Biochemist: The target is an ArnR1-like winged helix-turn-helix domain-containing protein from Spirosoma, possibly just one domain: MIITFAQYCILTATYNGATASEVQCKTTLNPLMINFYLNELLKSGFVMIVEQKNTEPLRYEVSELGLIYIEDYERANPELVIRRATYEAGKQ

The starting antibody Fv, numbered sequentially along each chain, is: VH: EVQLVESGGDLVKPGGSLKLSCAASGFTFSDSSMSWVRQTPDKRLEWVATITSLRGRTYYPDTVKGRFTISRDNAKNTLYLQMSSLKSEDTAMYYCTRRVIETDHQYRPMDYWGQGTSVTVSS VL: NIMMTQSPSSLAVSAGEKVTMNCKSSQSLVQGFYGNNQLAWYQQKPGQSPKLLIYWASTRESGVPDRFTGSGSGTDFTLTISSVQTEDLAVYYCHQSYNERHLTFGGGTKLEIK

Backbone model:
């Protein structure tokens, strides 16, 4: 299975947890599609809901499965490698 | 052949601390998500901690959160569980378990369990 | 958090009889790209560690005899032993692994052989 660019953007936006509003801000994707994409990713097991208190907005976090698909996408598209991976290799 | 061997179980007083170890062999340890599952004297199974293979993310149920810390040393093929502020309800057999994501990139359940190490928390 | 309820808590049968035990989850366990149920069955014989029997609700783990059959989908799951053998004396647990944030087990079904 190969994820789309929109899915990739949303998964990376939820790396450390994000609400749908935060995903919208980070990805600049069509706001009407954000909740649809998040629901599909949730059903596929690529994101998880982080437990929340009472009426706070739902927060989404990429799952271990989602991280594998991010890695596969970046391997297939090496020009998209994100600065975060460079920092983990010890560069400042 | 997959092997998981737990050690470090002991009798401790309430409020005490204990560190469990699980030595792994027969598989690529760094590719597996690892968990601790305990079995209480009434034979109920309760998950207590997970550490993922990717990014080493950790998860705990509320019953142990803040008191238990799961960790791994991939170079030594060893999983750990640091337990503190122990309570009588923490008395159980503690099992080390593994889970792999196969080549089809799907979750599979814990497919191998060690023999367990016994922890007793008693005055 | 997903609650898992097993029934019955115990039963006793004669060798050769058919046994059915049930597991119910508080939410659907269907997830993933292939739509698998994230439901497993474990067998724990006296003095032993749990052993995986069935995963994805109905897929037998390697080496498990075909008298063990898992069925069900969504929230309702069944383990059936078509002709019970004396070595099947064990406690059977259902387990959900919907995602890595929280894992739960059913309370178990103890199977005794008369």
């Amino acid at each position: 299975m190969i994820i789309t660019f929109a899915q990739y953007c949303i998964l990376t936006a939820t790396y450390n947890g994000a609400t749908a509003s935060e995903v919208q801000c980070k990805t600049t994707l069509n706001p009407l599609m954000i909740n649809f994409y998040l629901n599909e990713l949730l059903k596929s097991g690529f994101v998880m809901i982080v437990e929340q208190k009472n009426t706070e907005p739902l927060r989404y976090e990429v799952s271990e499965l989602g991280l594998i698909y991010i890695e596969d996408y970046e391997r297939a598209n090496p020009e998209l490698v994100i600065r975060r991976a460079t920092y983990e290799a010890g560069k400042q | 052949e997959v092997q998981l061997v737990e050690s470090g179980g002991d009798l401790v007083k309430p409020g005490g601390s204990l560190k469990l170890s699980c030595a792994a062999s027969g598989f690529t340890f760094s590719d597996s998500s690892m968990s601790w599952v305990r079995q209480t004297p009434d034979k109920r199974l309760e998950w207590v901690a997970t550490i993922t293979s990717l990014r080493g993310r950790t998860y705990y149920p509320d019953t142990v959160k803040g008191r238990f810390t799961i960790s791994r040393d991939n170079a030594k093929n060893t999983l750990y569980l640091q337990m503190s502020s122990l309570k009588s309800e923490d008395t159980a057999m503690y099992y080390c378990t593994r889970r792999v994501i196969e080549t089809d990139h799907q979750y599979r359940p814990m497919d191998y369990w060690g023999q367990g190490t016994s922890v007793t928390v008693s005055s | 958090n997903i609650m898992m309820t097993q029934s019955p808590s115990s039963l006793a049968v004669s060798a050769g009889e058919k046994v059915t035990m049930n597991c119910k989850s508080s939410q659907s366990l269907v997830q993933g790209f292939y739509g698998n149920n994230q439901l497993a069955w474990y067998q724990q014989k006296p003095g032993q560690s749990p052993k995986l029997l069935i995963y994805w609700a109905s897929t037998r783990e390697s080496g498990v005899p075909d008298r063990f059959t898992g069925s069900g989908s969504g929230t309702d799951f069944t383990l059936t032993i078509s002709s019970v053998q004396t070595e099947d004396l064990a406690v059977y647990y259902c387990h959900q692994s919907y995602n890595e944030r929280h894992l739960t087990f059913g309370g178990g079904t103890k199977l005794e052989i008369k």

Structural biologist: All structures and binding outcomes here are computed from models, not measured.

Biochemist: Take heavy R55M + heavy H105W + light R101F. Heavy R55 hydrogen-bonds to target Y15, heavy H105 to target D72, and light R101 forms a salt bridge with target E61.

Structural biologist: The modelled interface deteriorates. Heavy M55 still lies against target Y15 and heavy W105 keeps a bond to D72, but the Y15 bond and this E61 salt bridge disappear. Those polar losses may outweigh the added hydrophobic surface.

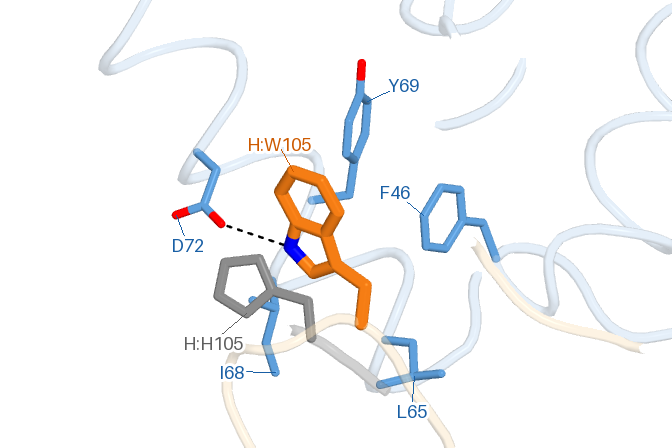
Heavy H105W, old side chain gray and new orange, with target F46, Y69 and D72 in blue. Dashes in these pictures mark polar contacts in a single prediction; only those that persist from model to model count as bonds in the text.

Biochemist: What about heavy R57I + heavy D104L + heavy Y107W? Heavy R57 pairs with target E61, heavy D104 grazes Y69, and heavy Y107 bonds to the backbone of E64 and L65.

Structural biologist: Predicted affinity decreases sharply. No reliable pose emerges, so the cause stays unclear.

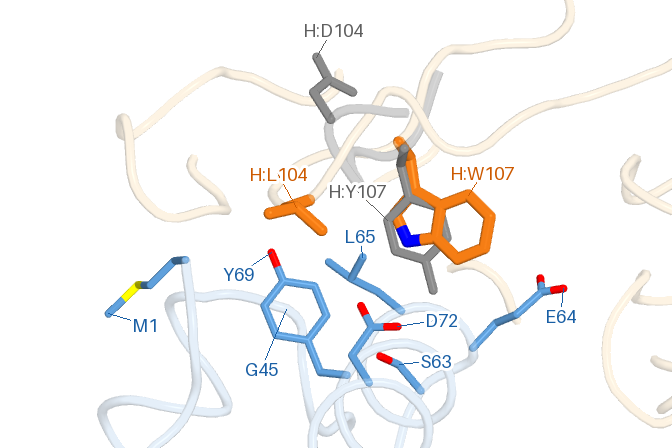
Heavy Y107W + heavy D104L near target E64, L65 and Y69.

Biochemist: And heavy S33H + heavy I101V + light F33S? Heavy S33 hydrogen-bonds to target E64, heavy I101 rests on E64 and I68, and light F33 on M1.

Structural biologist: This is predicted to be severely damaging, leaving the binder without a convincing placement. Histidine might crowd target E64 while the smaller residues surrender packing.

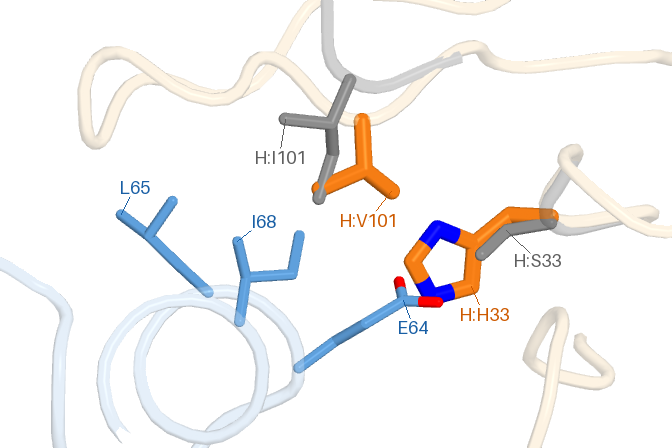
Heavy I101V + heavy S33H, laid onto the earlier pose, with target E64 and I68.

Biochemist: Consider heavy T52H + heavy R55I + light N99W. Heavy T52 touches target E64, heavy R55 bonds to Y15, and light N99 touches M48.

Structural biologist: Predicted affinity decreases. The packing partners remain and heavy I55 adds target Y87, but its Y15 hydrogen bond is gone, a possible cost shared with methionine there.

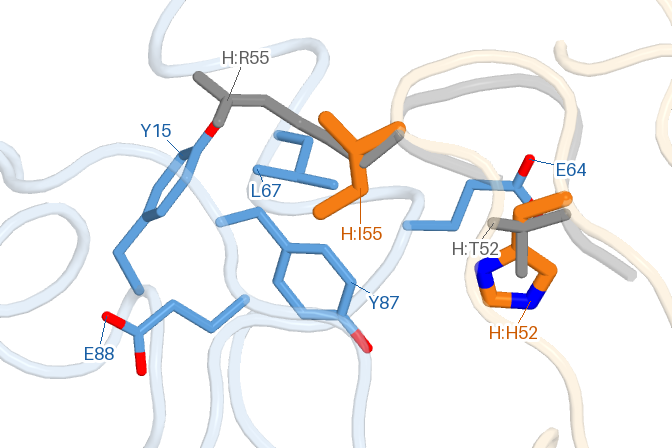
Heavy R55I + heavy T52H with target Y15, E64, L67 and Y87.

Biochemist: How does heavy S33T + heavy L54W + light N99I fare? Heavy S33 bonds to target E64, heavy L54 nestles against E64, L67 and I68, and light N99 meets M48.

Structural biologist: The modelled interface deteriorates badly, with no dependable pose. Tryptophan may be too bulky against that helix, though the mutations cannot be separated.

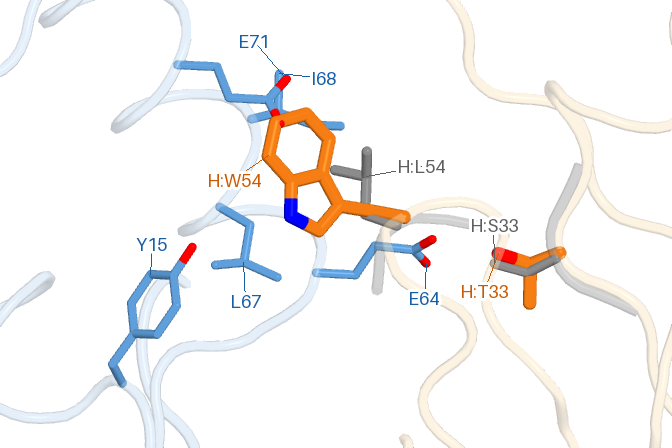
Heavy L54W + heavy S33T, laid onto the earlier pose, with target E64, L67 and I68.

Biochemist: Next is heavy H105K + light Q31M + light G32A. Heavy H105 bonds to target D72, light Q31 touches G45, and light G32 bonds backbone to backbone with K43.

Structural biologist: The combination is predicted to be damaging. Heavy K105 gains a salt bridge with target D72, and both light-chain contacts persist. However, heavy S53 and heavy Y59 lose their bonds to target E64 and E61, perhaps because the binder shifts.

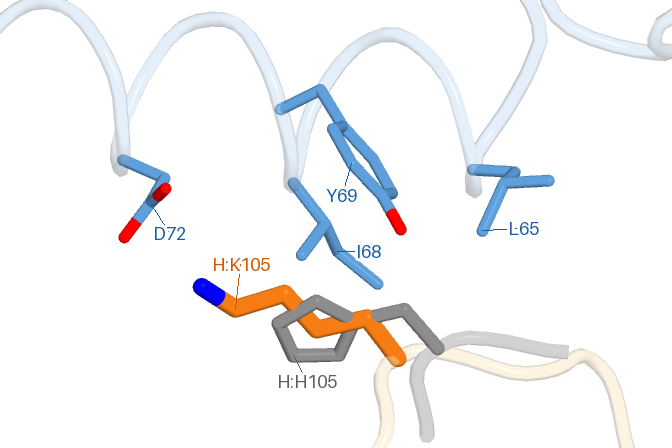
Heavy H105K with target I68, Y69 and D72.

Biochemist: What does heavy R57N do alone? The arginine pairs with target E61 and bonds to the V62 backbone.

Structural biologist: Predicted affinity decreases. Asparagine hardly reaches target E61, and heavy Y59 loses its bond there too, which probably leaves that carboxylate short of partners.

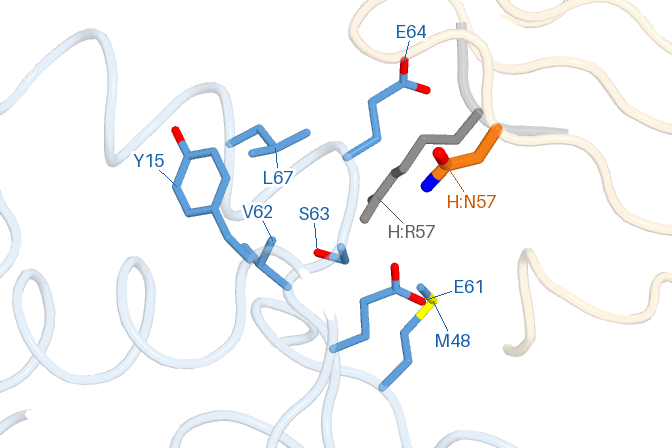
Heavy R57N with target E61 and V62.

Biochemist: And light F33I, where the phenylalanine rests on target M1?

Structural biologist: The modelled interface improves, making this the running best. Isoleucine also touches target M1, while heavy Y107 slips off L65. The contacts don't explain the gain, though a branched side chain may fit better.

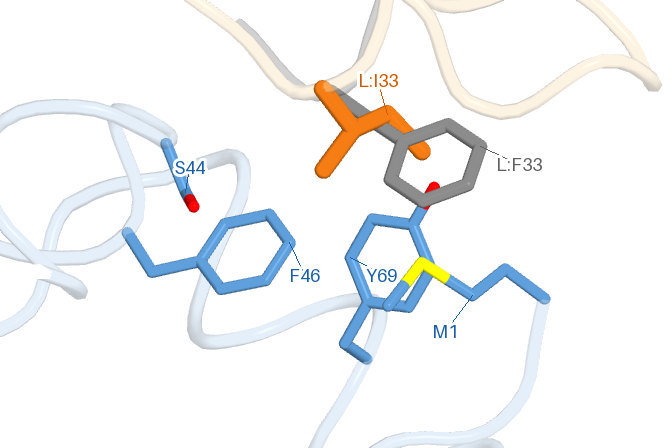
Light F33I with target M1 and F46.

Biochemist: Now add heavy G56S + heavy Y107Q + light R101A. Neither heavy residue currently holds a steady contact, while light R101 touches target M48 and V50 and pairs with E61.

Structural biologist: This is predicted to be advantageous, and all three carry forward. Heavy S56 stays off the target, heavy Q107 meets target L65, and light A101 keeps M48. Heavy Y59 settles onto target M48 and E61, and light N99 bonds to the I49 backbone. Removing the long arginine may make room, but no mutation is isolated.

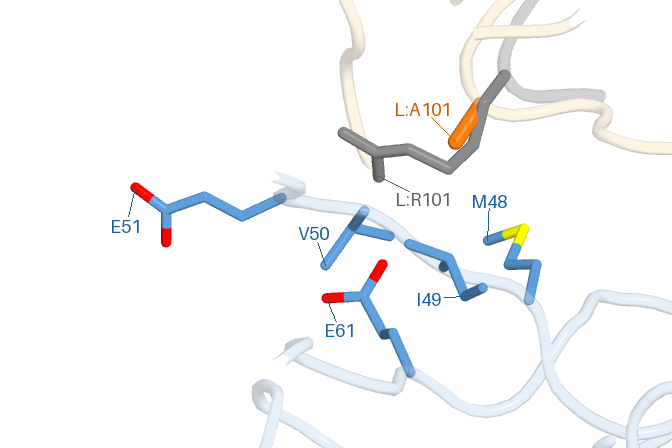
Light R101A with target M48, I49, V50 and E61.

Biochemist: What of heavy L54D + light V30W + light Y98F? Heavy L54 lies on target L67 and bonds through its backbone to E64; both light residues brush K43.

Structural biologist: Predicted affinity decreases steeply, and the pose becomes uncertain. One suspect is aspartate, placed beside greasy target L67 and acidic E64.

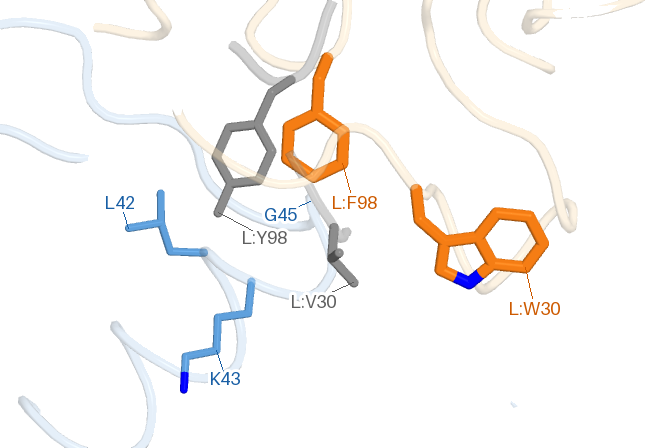
Light Y98F + light V30W with target L42 and K43.

Biochemist: Take heavy T52Y + heavy R57K + heavy Y59Q. Heavy T52 touches target E64, while the other two bond to E61.

Structural biologist: They are predicted to be tolerated, leaving the running best unchanged. Lysine keeps the salt bridge, glutamine keeps the hydrogen bond, and tyrosine adds target L67. Lost backbone bonds to target E64 may offset the gains.

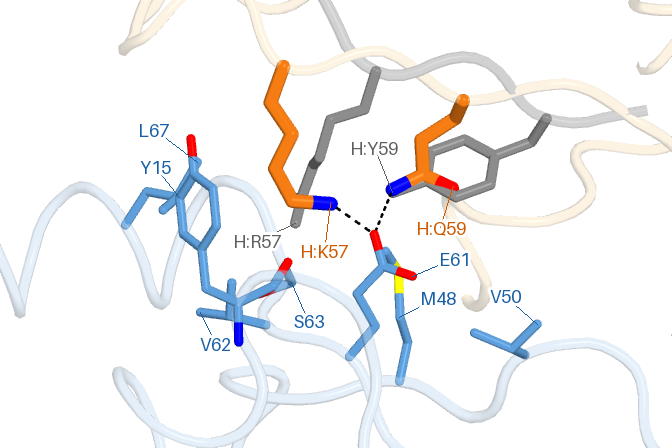
Heavy R57K + heavy Y59Q with target Y15, M48 and E61.

Biochemist: And heavy S53K + heavy R57N + light Q31V? Heavy S53's backbone bonds to target E64, heavy R57 pairs with E61, and light Q31 bonds to the L42 backbone.

Structural biologist: The modelled interface deteriorates. Heavy K53 retains the backbone bond, but asparagine and valine only skim the target, and light N99 releases target I49. Those missing polar links are plausible causes.

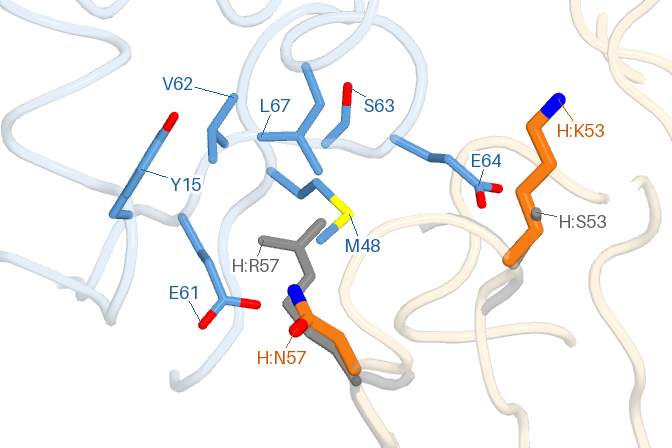
Heavy R57N + heavy S53K with target E61, V62 and E64.

Biochemist: How about heavy H105R? The histidine touches target Y69 and hydrogen-bonds to D72.

Structural biologist: Predicted affinity is essentially unchanged, so the running best stands. Arginine forms a salt bridge with target D72 and reaches I68, perhaps merely trading one adequate interaction for another.

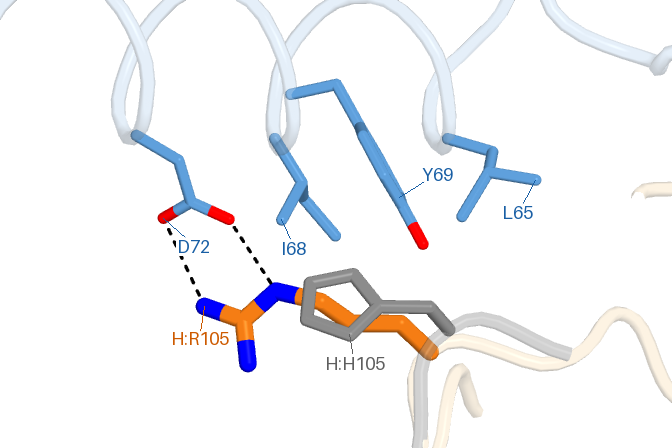
Heavy H105R with target I68, Y69 and D72.

Biochemist: And light I33V, where isoleucine sits against target M1?

Structural biologist: That is predicted to be damaging. Valine still touches target M1, but light Q31 and light N99 lose their bonds to the target backbone. The shorter side chain may seat the loop differently.

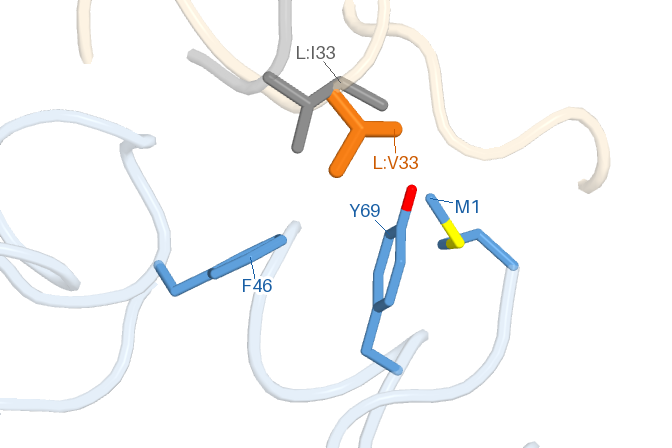
Light I33V with target M1 and F46.

Biochemist: Consider light V30Q + light Q31E + light N99L. Light V30 grazes target K43, while light Q31 and light N99 bond to the backbone of L42 and I49.

Structural biologist: The modelled interface deteriorates drastically, with no trustworthy pose. Glutamate and leucine lack the side-chain amides that probably make those bonds.

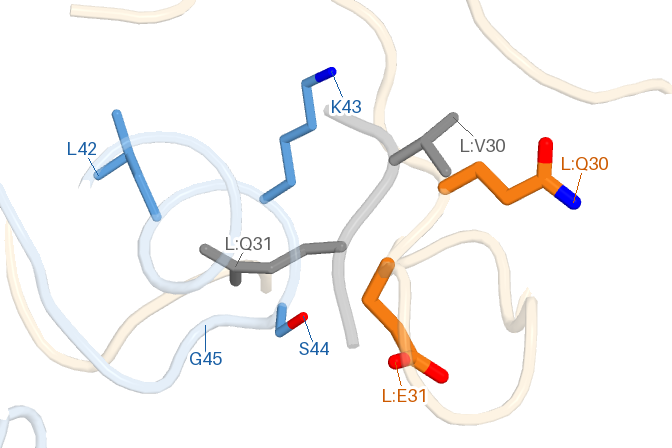
Light Q31E + light V30Q with target L42, K43 and G45.

Biochemist: What about heavy R57S + heavy H105R + heavy Q106N? Heavy R57 pairs with target E61, heavy H105 bonds to D72, and heavy Q106 brushes L65.

Structural biologist: Predicted affinity increases, and this variant becomes the running best. Heavy R105 spans target L65, I68 and Y69 and pairs with D72, while heavy N106 has no steady contact. Heavy S57 scarcely meets target E61, but heavy R55 takes over the salt bridge, which may explain why shortening heavy 57 works here, unlike with asparagine. Heavy H105R alone was neutral, so it cannot take sole credit.

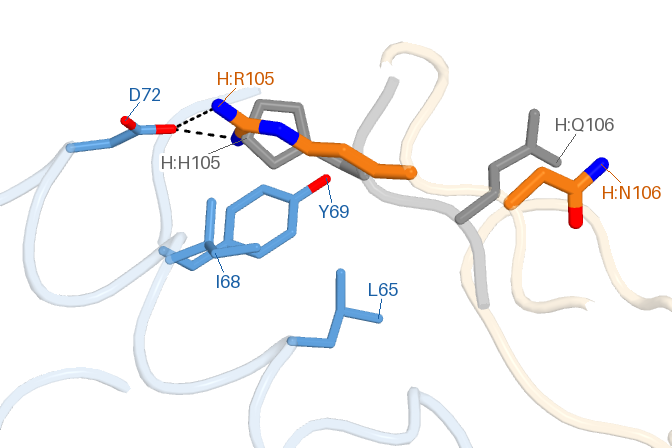
Heavy H105R + heavy Q106N with target L65, I68, Y69 and D72.

Biochemist: Then heavy R105E, replacing that partner of target D72?

Structural biologist: The modelled interface deteriorates. Glutamate keeps only target L65, probably repelled by D72.

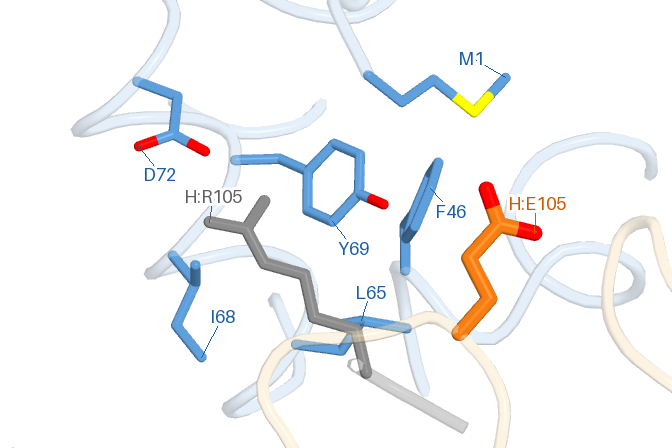
Heavy R105E with target L65, I68, Y69 and D72.

Biochemist: And light N99F, where asparagine bonds to the backbone of target I49?

Structural biologist: It is predicted to be strongly damaging. The ring lies against target L42 and M48, but the hydrogen bond vanishes. Packing apparently cannot replace it, consistent with the poor showing of other variants with hydrophobic residues there.

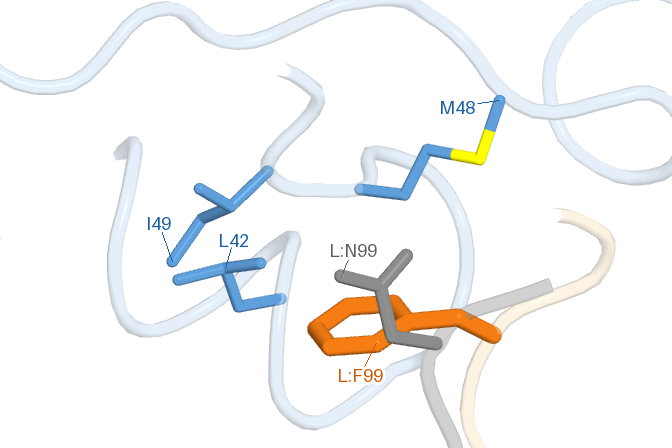
Light N99F with target L42, M48 and I49.

Biochemist: Which design is best overall?

Structural biologist: It carries heavy G56S + heavy R57S + heavy H105R + heavy Q106N + heavy Y107Q + light F33I + light R101A. Its interface is confidently modelled and its predicted affinity far exceeds the start's: VH: EVQLVESGGDLVKPGGSLKLSCAASGFTFSDSSMSWVRQTPDKRLEWVATITSLRSSTYYPDTVKGRFTISRDNAKNTLYLQMSSLKSEDTAMYYCTRRVIETDRNQRPMDYWGQGTSVTVSS VL: NIMMTQSPSSLAVSAGEKVTMNCKSSQSLVQGIYGNNQLAWYQQKPGQSPKLLIYWASTRESGVPDRFTGSGSGTDFTLTISSVQTEDLAVYYCHQSYNEAHLTFGGGTKLEIK

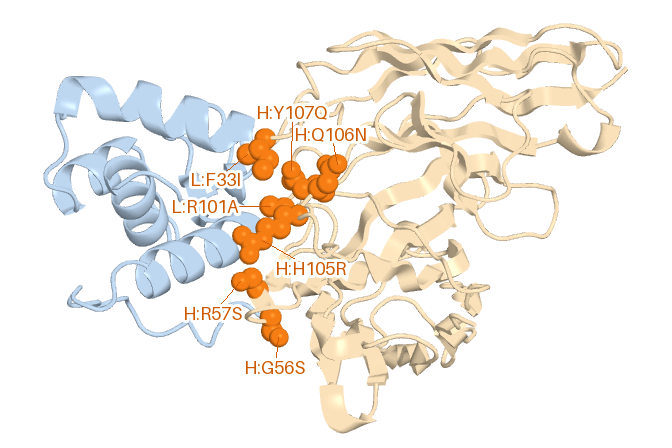
The final complex, target pale blue and binder pale orange, with changed side chains as orange spheres.

Biochemist: What does this target want from a binder?

Structural biologist: The predictions favor polar partners for its acidic residues: heavy S53 for target E64, heavy R55 and heavy Y59 for E61, and arginine or histidine at heavy 105 for D72. Aliphatic heavy L54 and heavy I101 cover the target helix around L67 and I68, and isoleucine at light 33 suits target M1. Light Q31, light G32 and light N99 hydrogen-bond to the target backbone, with a small residue at light 101 beside target M48.

They disfavor an acid facing target D72, a hydrophobic residue at light 99, valine at light 33, and removing heavy R57's salt bridge without a replacement. Warnings against hydrophobic residues at heavy 55, or bulk or charge at heavy 54, are more tentative, since those mutations always came with others.